# Redesigning a minibinder against a Neptuniibacter NTF2 family protein

The target is a nuclear transport factor 2 family protein from an unclassified Neptuniibacter.

Target sequence: MDNWLSEYALALSQLNSENLSELSMHLADEVEFRDPFTHTFTHAEFIQVLDDMFNRLDDVRFDIHSHIQSDHMGVLQWTFYASNKYTGEIKFDGMSQVFADQEGKVTYHCDYWDASALMEKVPLMGRVIGFMRKRMSHQKAQV

Starting binder: GITFDEFIAFAERAAARTSNPFFRLFYEASRDVARWLKANGGDPDDEDFQFFADFVRFFARRNPQ

In silico complex, binder last:
């Protein structure tokens, strides 16, 4: 009954800054990881991305609501939670596409989520986005 | 921590390097925020500026083009 996706989903749901090495047992050496900000090609790089996340954010957790496996491919549906004194509370939904090899080691993991959910929380980013929008819109003078 | 001038130089290099016109606009707007802060006596050690500068550098590192 248990399969590689269910075991991977459990590991992700229990992930914290102290147990990243336990996730390593589910990953192929050349695992490709992708999200809106990041693209890595090795196990060590992916673990580093996760470690950086836990170092920069507080109360990080993935709440994995469901998963669907079709042979070597899996889909996870989750909510991400975190906080930071600069951003406040961060919460957004997302999905992951995951592939595994014949041994059940994850070889590909791509997170799909709306990057604006994070960017809008970054200090000063509203001013940056305001400049960009104004210039891109060719805003007409007060007419 | 990064200074306003160091960040401004970084953002100018990132703007010059990218072939993506939206990223270029983003880097130029980010530079202009830092220029405004500097011109108005902002403190570069302000934690909000430091977090913002770190985020822009992270973004540039992950999107080299």

All structures here were modelled, so every effect on binding is a prediction rather than a measurement.

## Trial 1: F22M

Binder F22, in helix 2, only grazed target M132. With methionine there, predicted affinity showed no real departure from the starting design, which remained the parent. M22 lay against target M136 instead, apparently trading one peripheral hydrophobic contact for another.

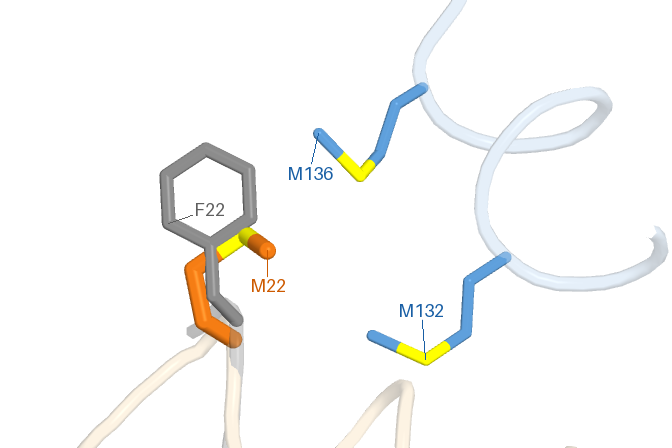
F22M near target M132 and M136, with the old side chain gray, the new one orange and target residues blue. In every panel, a dashed line is a polar contact in that particular model; the discussion ignores those that don't recur across predictions.

## Trial 2: L25S+F52V

Binder L25 rested on target M132, R135 and M136, while F52 in helix 3 covered target L124, M125 and V128. Predicted affinity was far lower than the parent's, and the pair was dropped. The variant could not be placed reliably on the target. Shrinking both side chains probably removed too much hydrophobic surface, though neither change was tested alone.

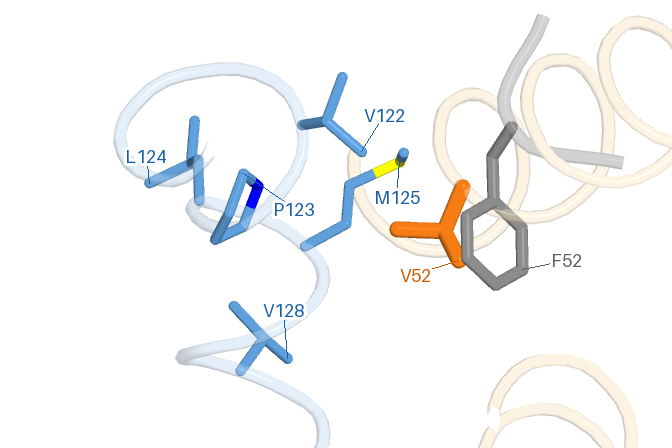
F52V with target V122, P123, L124, M125 and V128.

## Trial 3: E47K

Binder E47 formed a salt bridge with target K85 and leaned on Y86. Carrying lysine, the binder was predicted to interact more weakly, so the parent stayed. No dependable pose emerged, but the charge reversal plausibly turned attraction to K85 into repulsion.

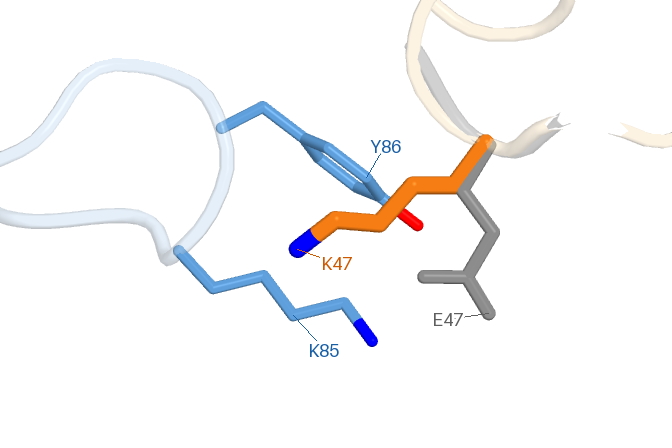
E47K overlaid on the parent's pose, beside target K85 and Y86.

## Trial 4: F55L

Binder F55 sat against target F37, V122 and M125. Leucine left the modelled complex about as stable as before and was not kept. L55 retained only V122, while binder R62 gained a backbone hydrogen bond with target H39, which may have offset the lost packing.

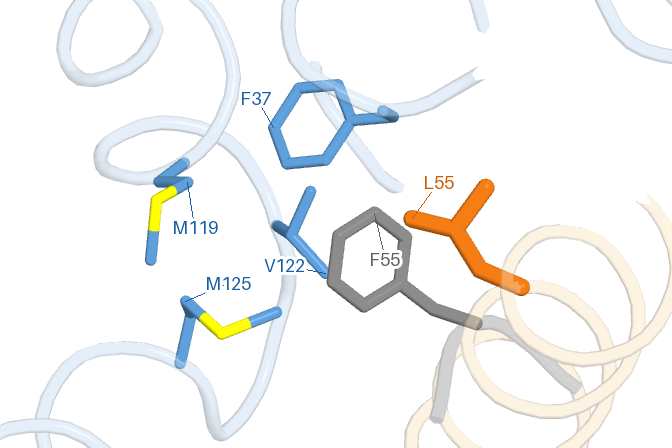
F55L among target F37, M119, V122 and M125.

## Trial 5: F59M+P64R

Binder F59 contacted target F37, and P64, in the terminal loop, had no consistent partner. Introducing both changes improved predicted binding, making this the new parent. M59 still met F37, and R64 brushed target E45. A more adaptable hydrophobic side chain or a positive charge near the glutamate could have helped, but this trial could not separate them.

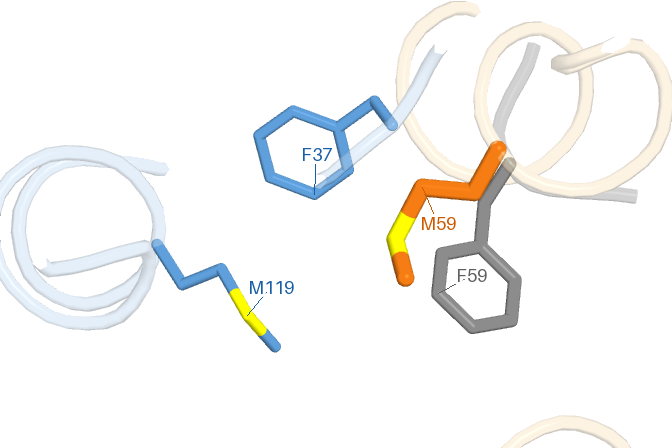
F59M beside target F37 and M119.

## Trial 6: W36E+R64P

In the new parent, binder W36 lay along target R127, and R64 just reached target E45. When these became glutamate and proline, predicted binding stayed about where it was, and the parent was retained. E36 made a salt bridge with R127 and touched target F131, while P64 skimmed target H39 and F41. Either R64 mattered little or E36 compensated for its loss.

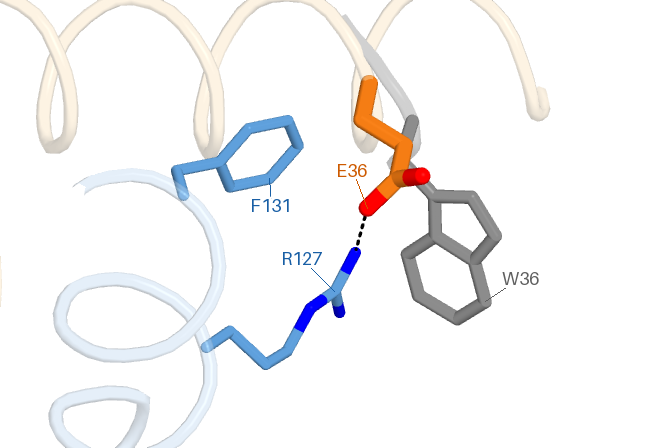
W36E with target R127 and F131.

## Trial 7: A29V

Binder A29 nestled against target V128, F131 and M132. Valine brought a decline in predicted affinity and was discarded. V29 kept those neighbors and added R135, but binder E28 lost its salt bridge with R135, D32 lost F131, and V33 lost target L124. The branched side chain probably wedged helix 2 away from the surface, costing more than it added.

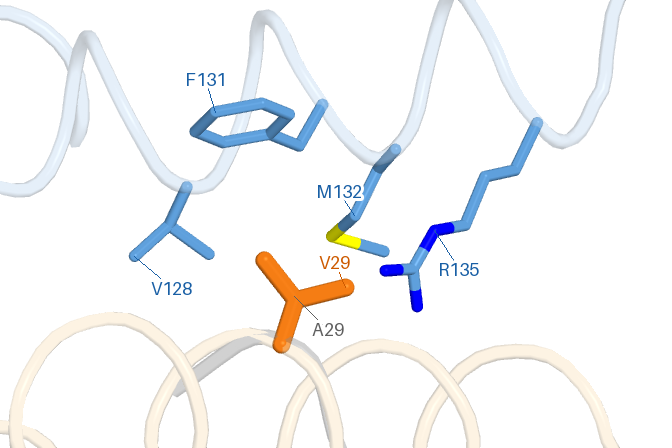
A29V against target V128, F131, M132 and R135.

## Trial 8: A29V+F49Y

The same change at binder A29 was paired with one at F49, which touched target L124. Computed affinity was far lower than the parent's, and neither was kept. The model found no convincing bound arrangement. Since valine alone had been less damaging, tyrosine likely added to the harm, perhaps by bringing a hydroxyl into nonpolar surroundings.

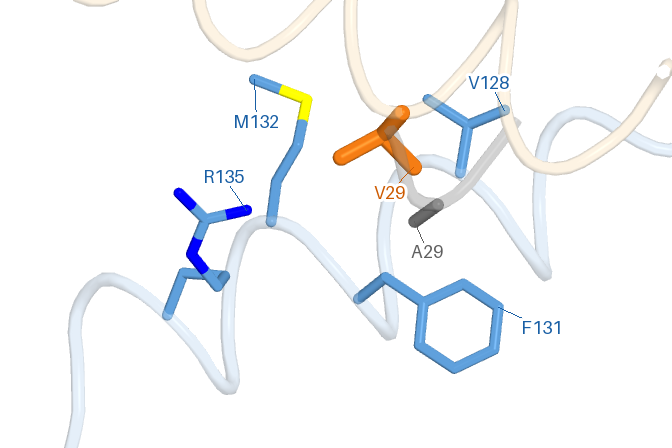
A29V from the double variant, with target V128, F131, M132 and R135.

## Trial 9: S30A

Binder S30 made only glancing contact with target V128. With alanine, the predicted interaction roughly matched the parent's, so serine stayed. A30 was equally marginal, suggesting the hydroxyl contributed little. Binder R64 also settled against target F41, without evident benefit.

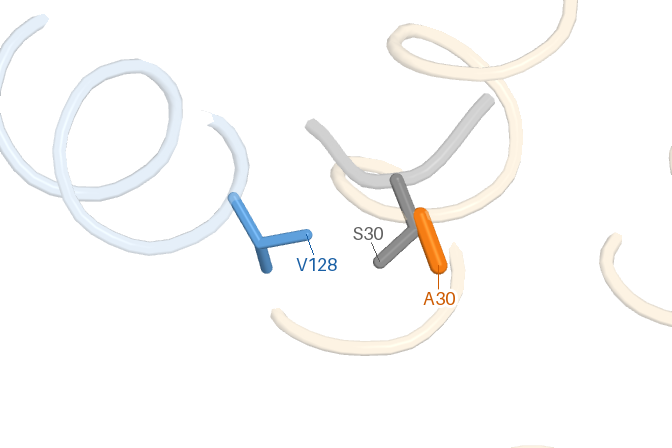
S30A near target V128.

## Trial 10: D48R

Binder D48 rested on target P123. Arginine left the predicted stability of the complex essentially unchanged and was not adopted. R48 kept P123 and reached target Y86. Neither partner is charged, which may explain why this reversal was tolerated.

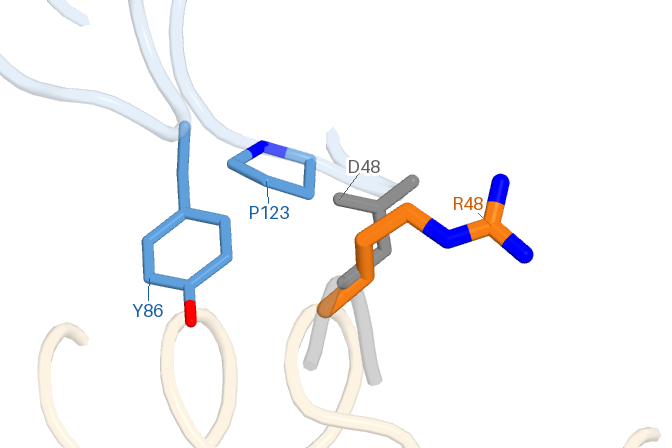
D48R beside target Y86 and P123.

## Trial 11: V33F

Binder V33 faced target L124, R127, V128 and F131. Introducing phenylalanine improved predicted binding, and the variant became the parent. F33 had the same partners, but its ring probably covered this largely hydrophobic patch more fully. Nearby packing shifted too: binder W36 gained F131 and D48 gained L124, while A29 lost V128 and F52 lost L124.

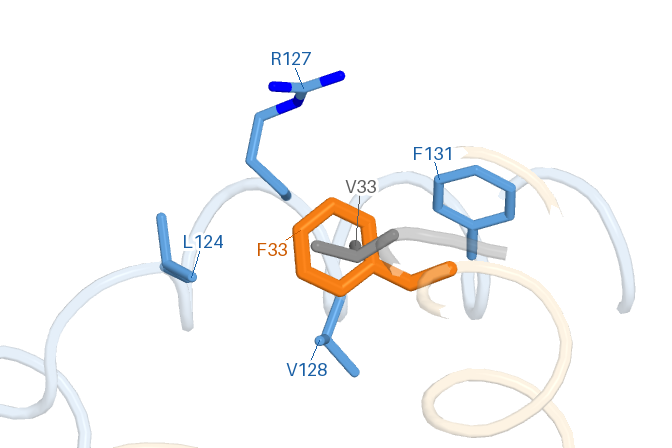
V33F against target L124, R127, V128 and F131.

## Trial 12: D48E

Binder D48 now touched both target P123 and L124. With glutamate, predicted binding hardly moved, and the parent stood. E48 kept both contacts, and binder E47 gained a hydrogen bond to target Y86. As with arginine, extra length at this position seemed to offer little.

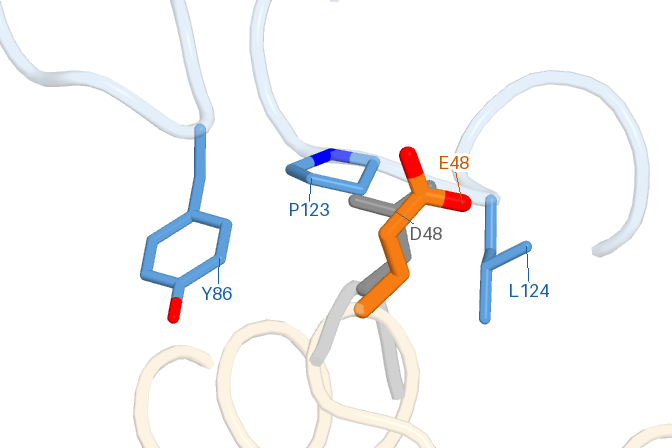
D48E with target Y86, P123 and L124.

## Trial 13: R61Q

Binder R61 sat close to another positive charge, target R56. Glutamine produced no real departure in predicted affinity and was not carried forward. Q61 had no lasting target contact, while binder F55 picked up target L118 and M119. The apparent repulsion had probably been mild, as is common between flexible surface side chains.

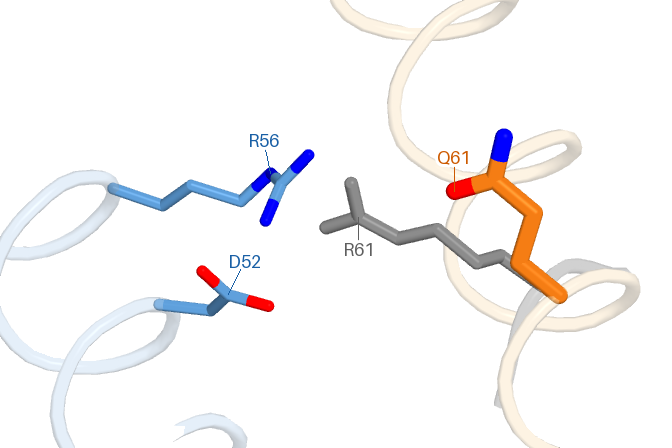
R61Q near target D52 and R56.

## Trial 14: R62Y

Binder R62 lay against target T38, V49 and D52, forming a salt bridge with D52. Predicted affinity was higher with tyrosine, giving a new parent. Y62 kept those neighbors, added target T40 and Q48, and hydrogen-bonded to D52 and the Q48 backbone. Its own backbone bonded to that of target H39.

Binder F58 also gained T38, E47 bonded to target Y86, and R61 no longer crowded target R56. A rigid ring with a polar tip apparently suited this mixed surface well enough to outweigh the lost salt bridge.

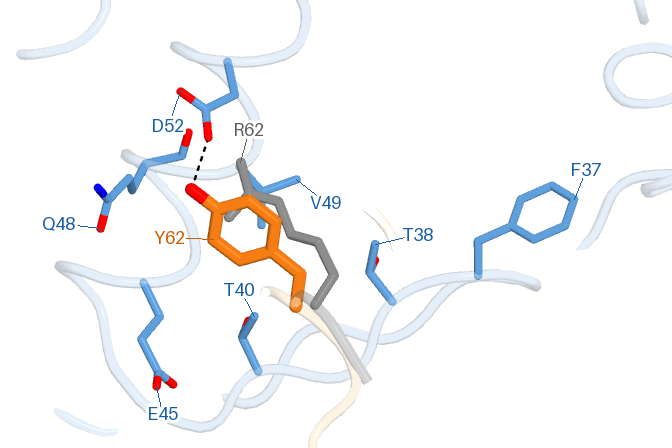
R62Y among target F37, T38, T40, E45, Q48, V49 and D52.

## Trial 15: F10L

Binder F10, in helix 1, had no regular contact with the target. Carrying leucine, the binder was predicted to interact more strongly, and this became the parent. L10 also stayed off the interface. Binder F52 gained target V122 and R64 gained H39, while Y62 lost T40. These contacts do not clearly explain the result, though repacking within the binder may have contributed.

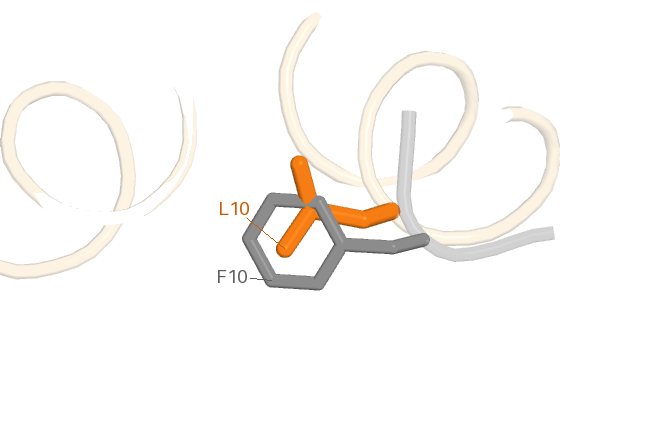
F10L, with no target residue close enough to be drawn.

## Trial 16: N63M

Binder N63, in the terminal loop, only brushed target F37. Methionine left the modelled complex about as stable as the parent's and was not kept. M63 came no nearer to packing firmly, so its hydrophobicity probably went unused. The intermittent hydrogen bond from binder Y62 to the target Q48 backbone showed up again.

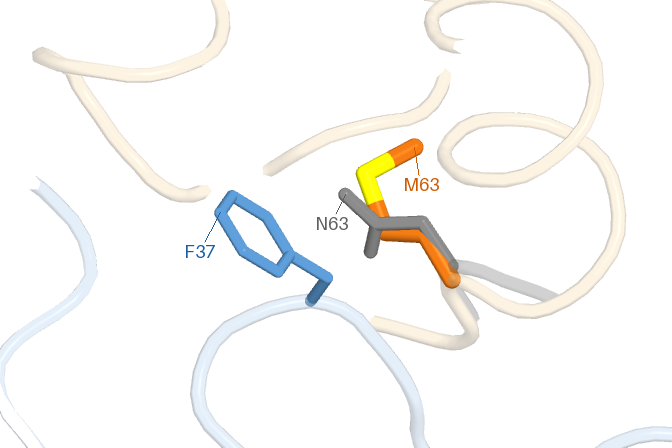
N63M near target F37.

## Trial 17: F23A+D54E

Binder F23 lightly touched target P36 and F37, while D54 both packed and formed a salt bridge with target R56. Introducing the pair greatly weakened predicted binding, so the parent stayed. A23 lost contact with the target, and E54 kept the salt bridge but not the packing. Binder F52 also lost target V122, and R64 lost H39. Removing the ring may have loosened the binder's core, or the longer acid may have fitted poorly; neither was tested separately.

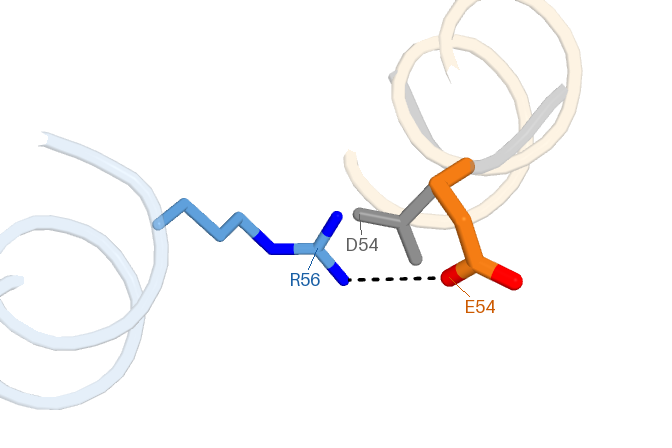
D54E beside target R56.

## The resulting design

The best design came from trial 15 and carried F10L+V33F+F59M+R62Y+P64R. It was predicted to bind far better than the starting binder, with a confidently modelled interface.

Final binder: GITFDEFIALAERAAARTSNPFFRLFYEASRDFARWLKANGGDPDDEDFQFFADFVRFMARYNRQ

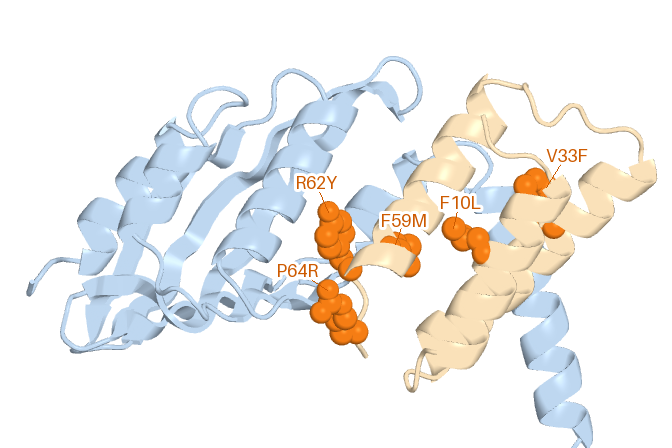
The final complex, with the target pale blue, the binder pale orange and side chains that differ from the start as orange spheres.

## What this target wants

The predictions favor broad hydrophobic coverage of the target stretch from V122 to M136, supplied by binder L25, F26, F33, F49, F51, F52 and F55. Position 33 did better with phenylalanine than valine, whereas the closely packed position 29 preferred alanine to valine. Position 55 tolerated leucine.

At the end of helix 3, the models favor tyrosine at binder 62, packing between target T38 and V49 and hydrogen-bonding to D52. M59 against target F37 and R64 near target E45 were beneficial as a pair. Around the rim, binder acids E28 and D32 met target R135, D54 met R56, and E47 sat by K85 and Y86. Binder positions 22, 30, 48, 61 and 63 were indifferent to the changes tried, while leucine at 10 helped from outside the interface.

The predictions argue against lysine at binder 47, valine at 29 (especially with F49Y), shrinking L25 and F52 together, and combining F23A with D54E.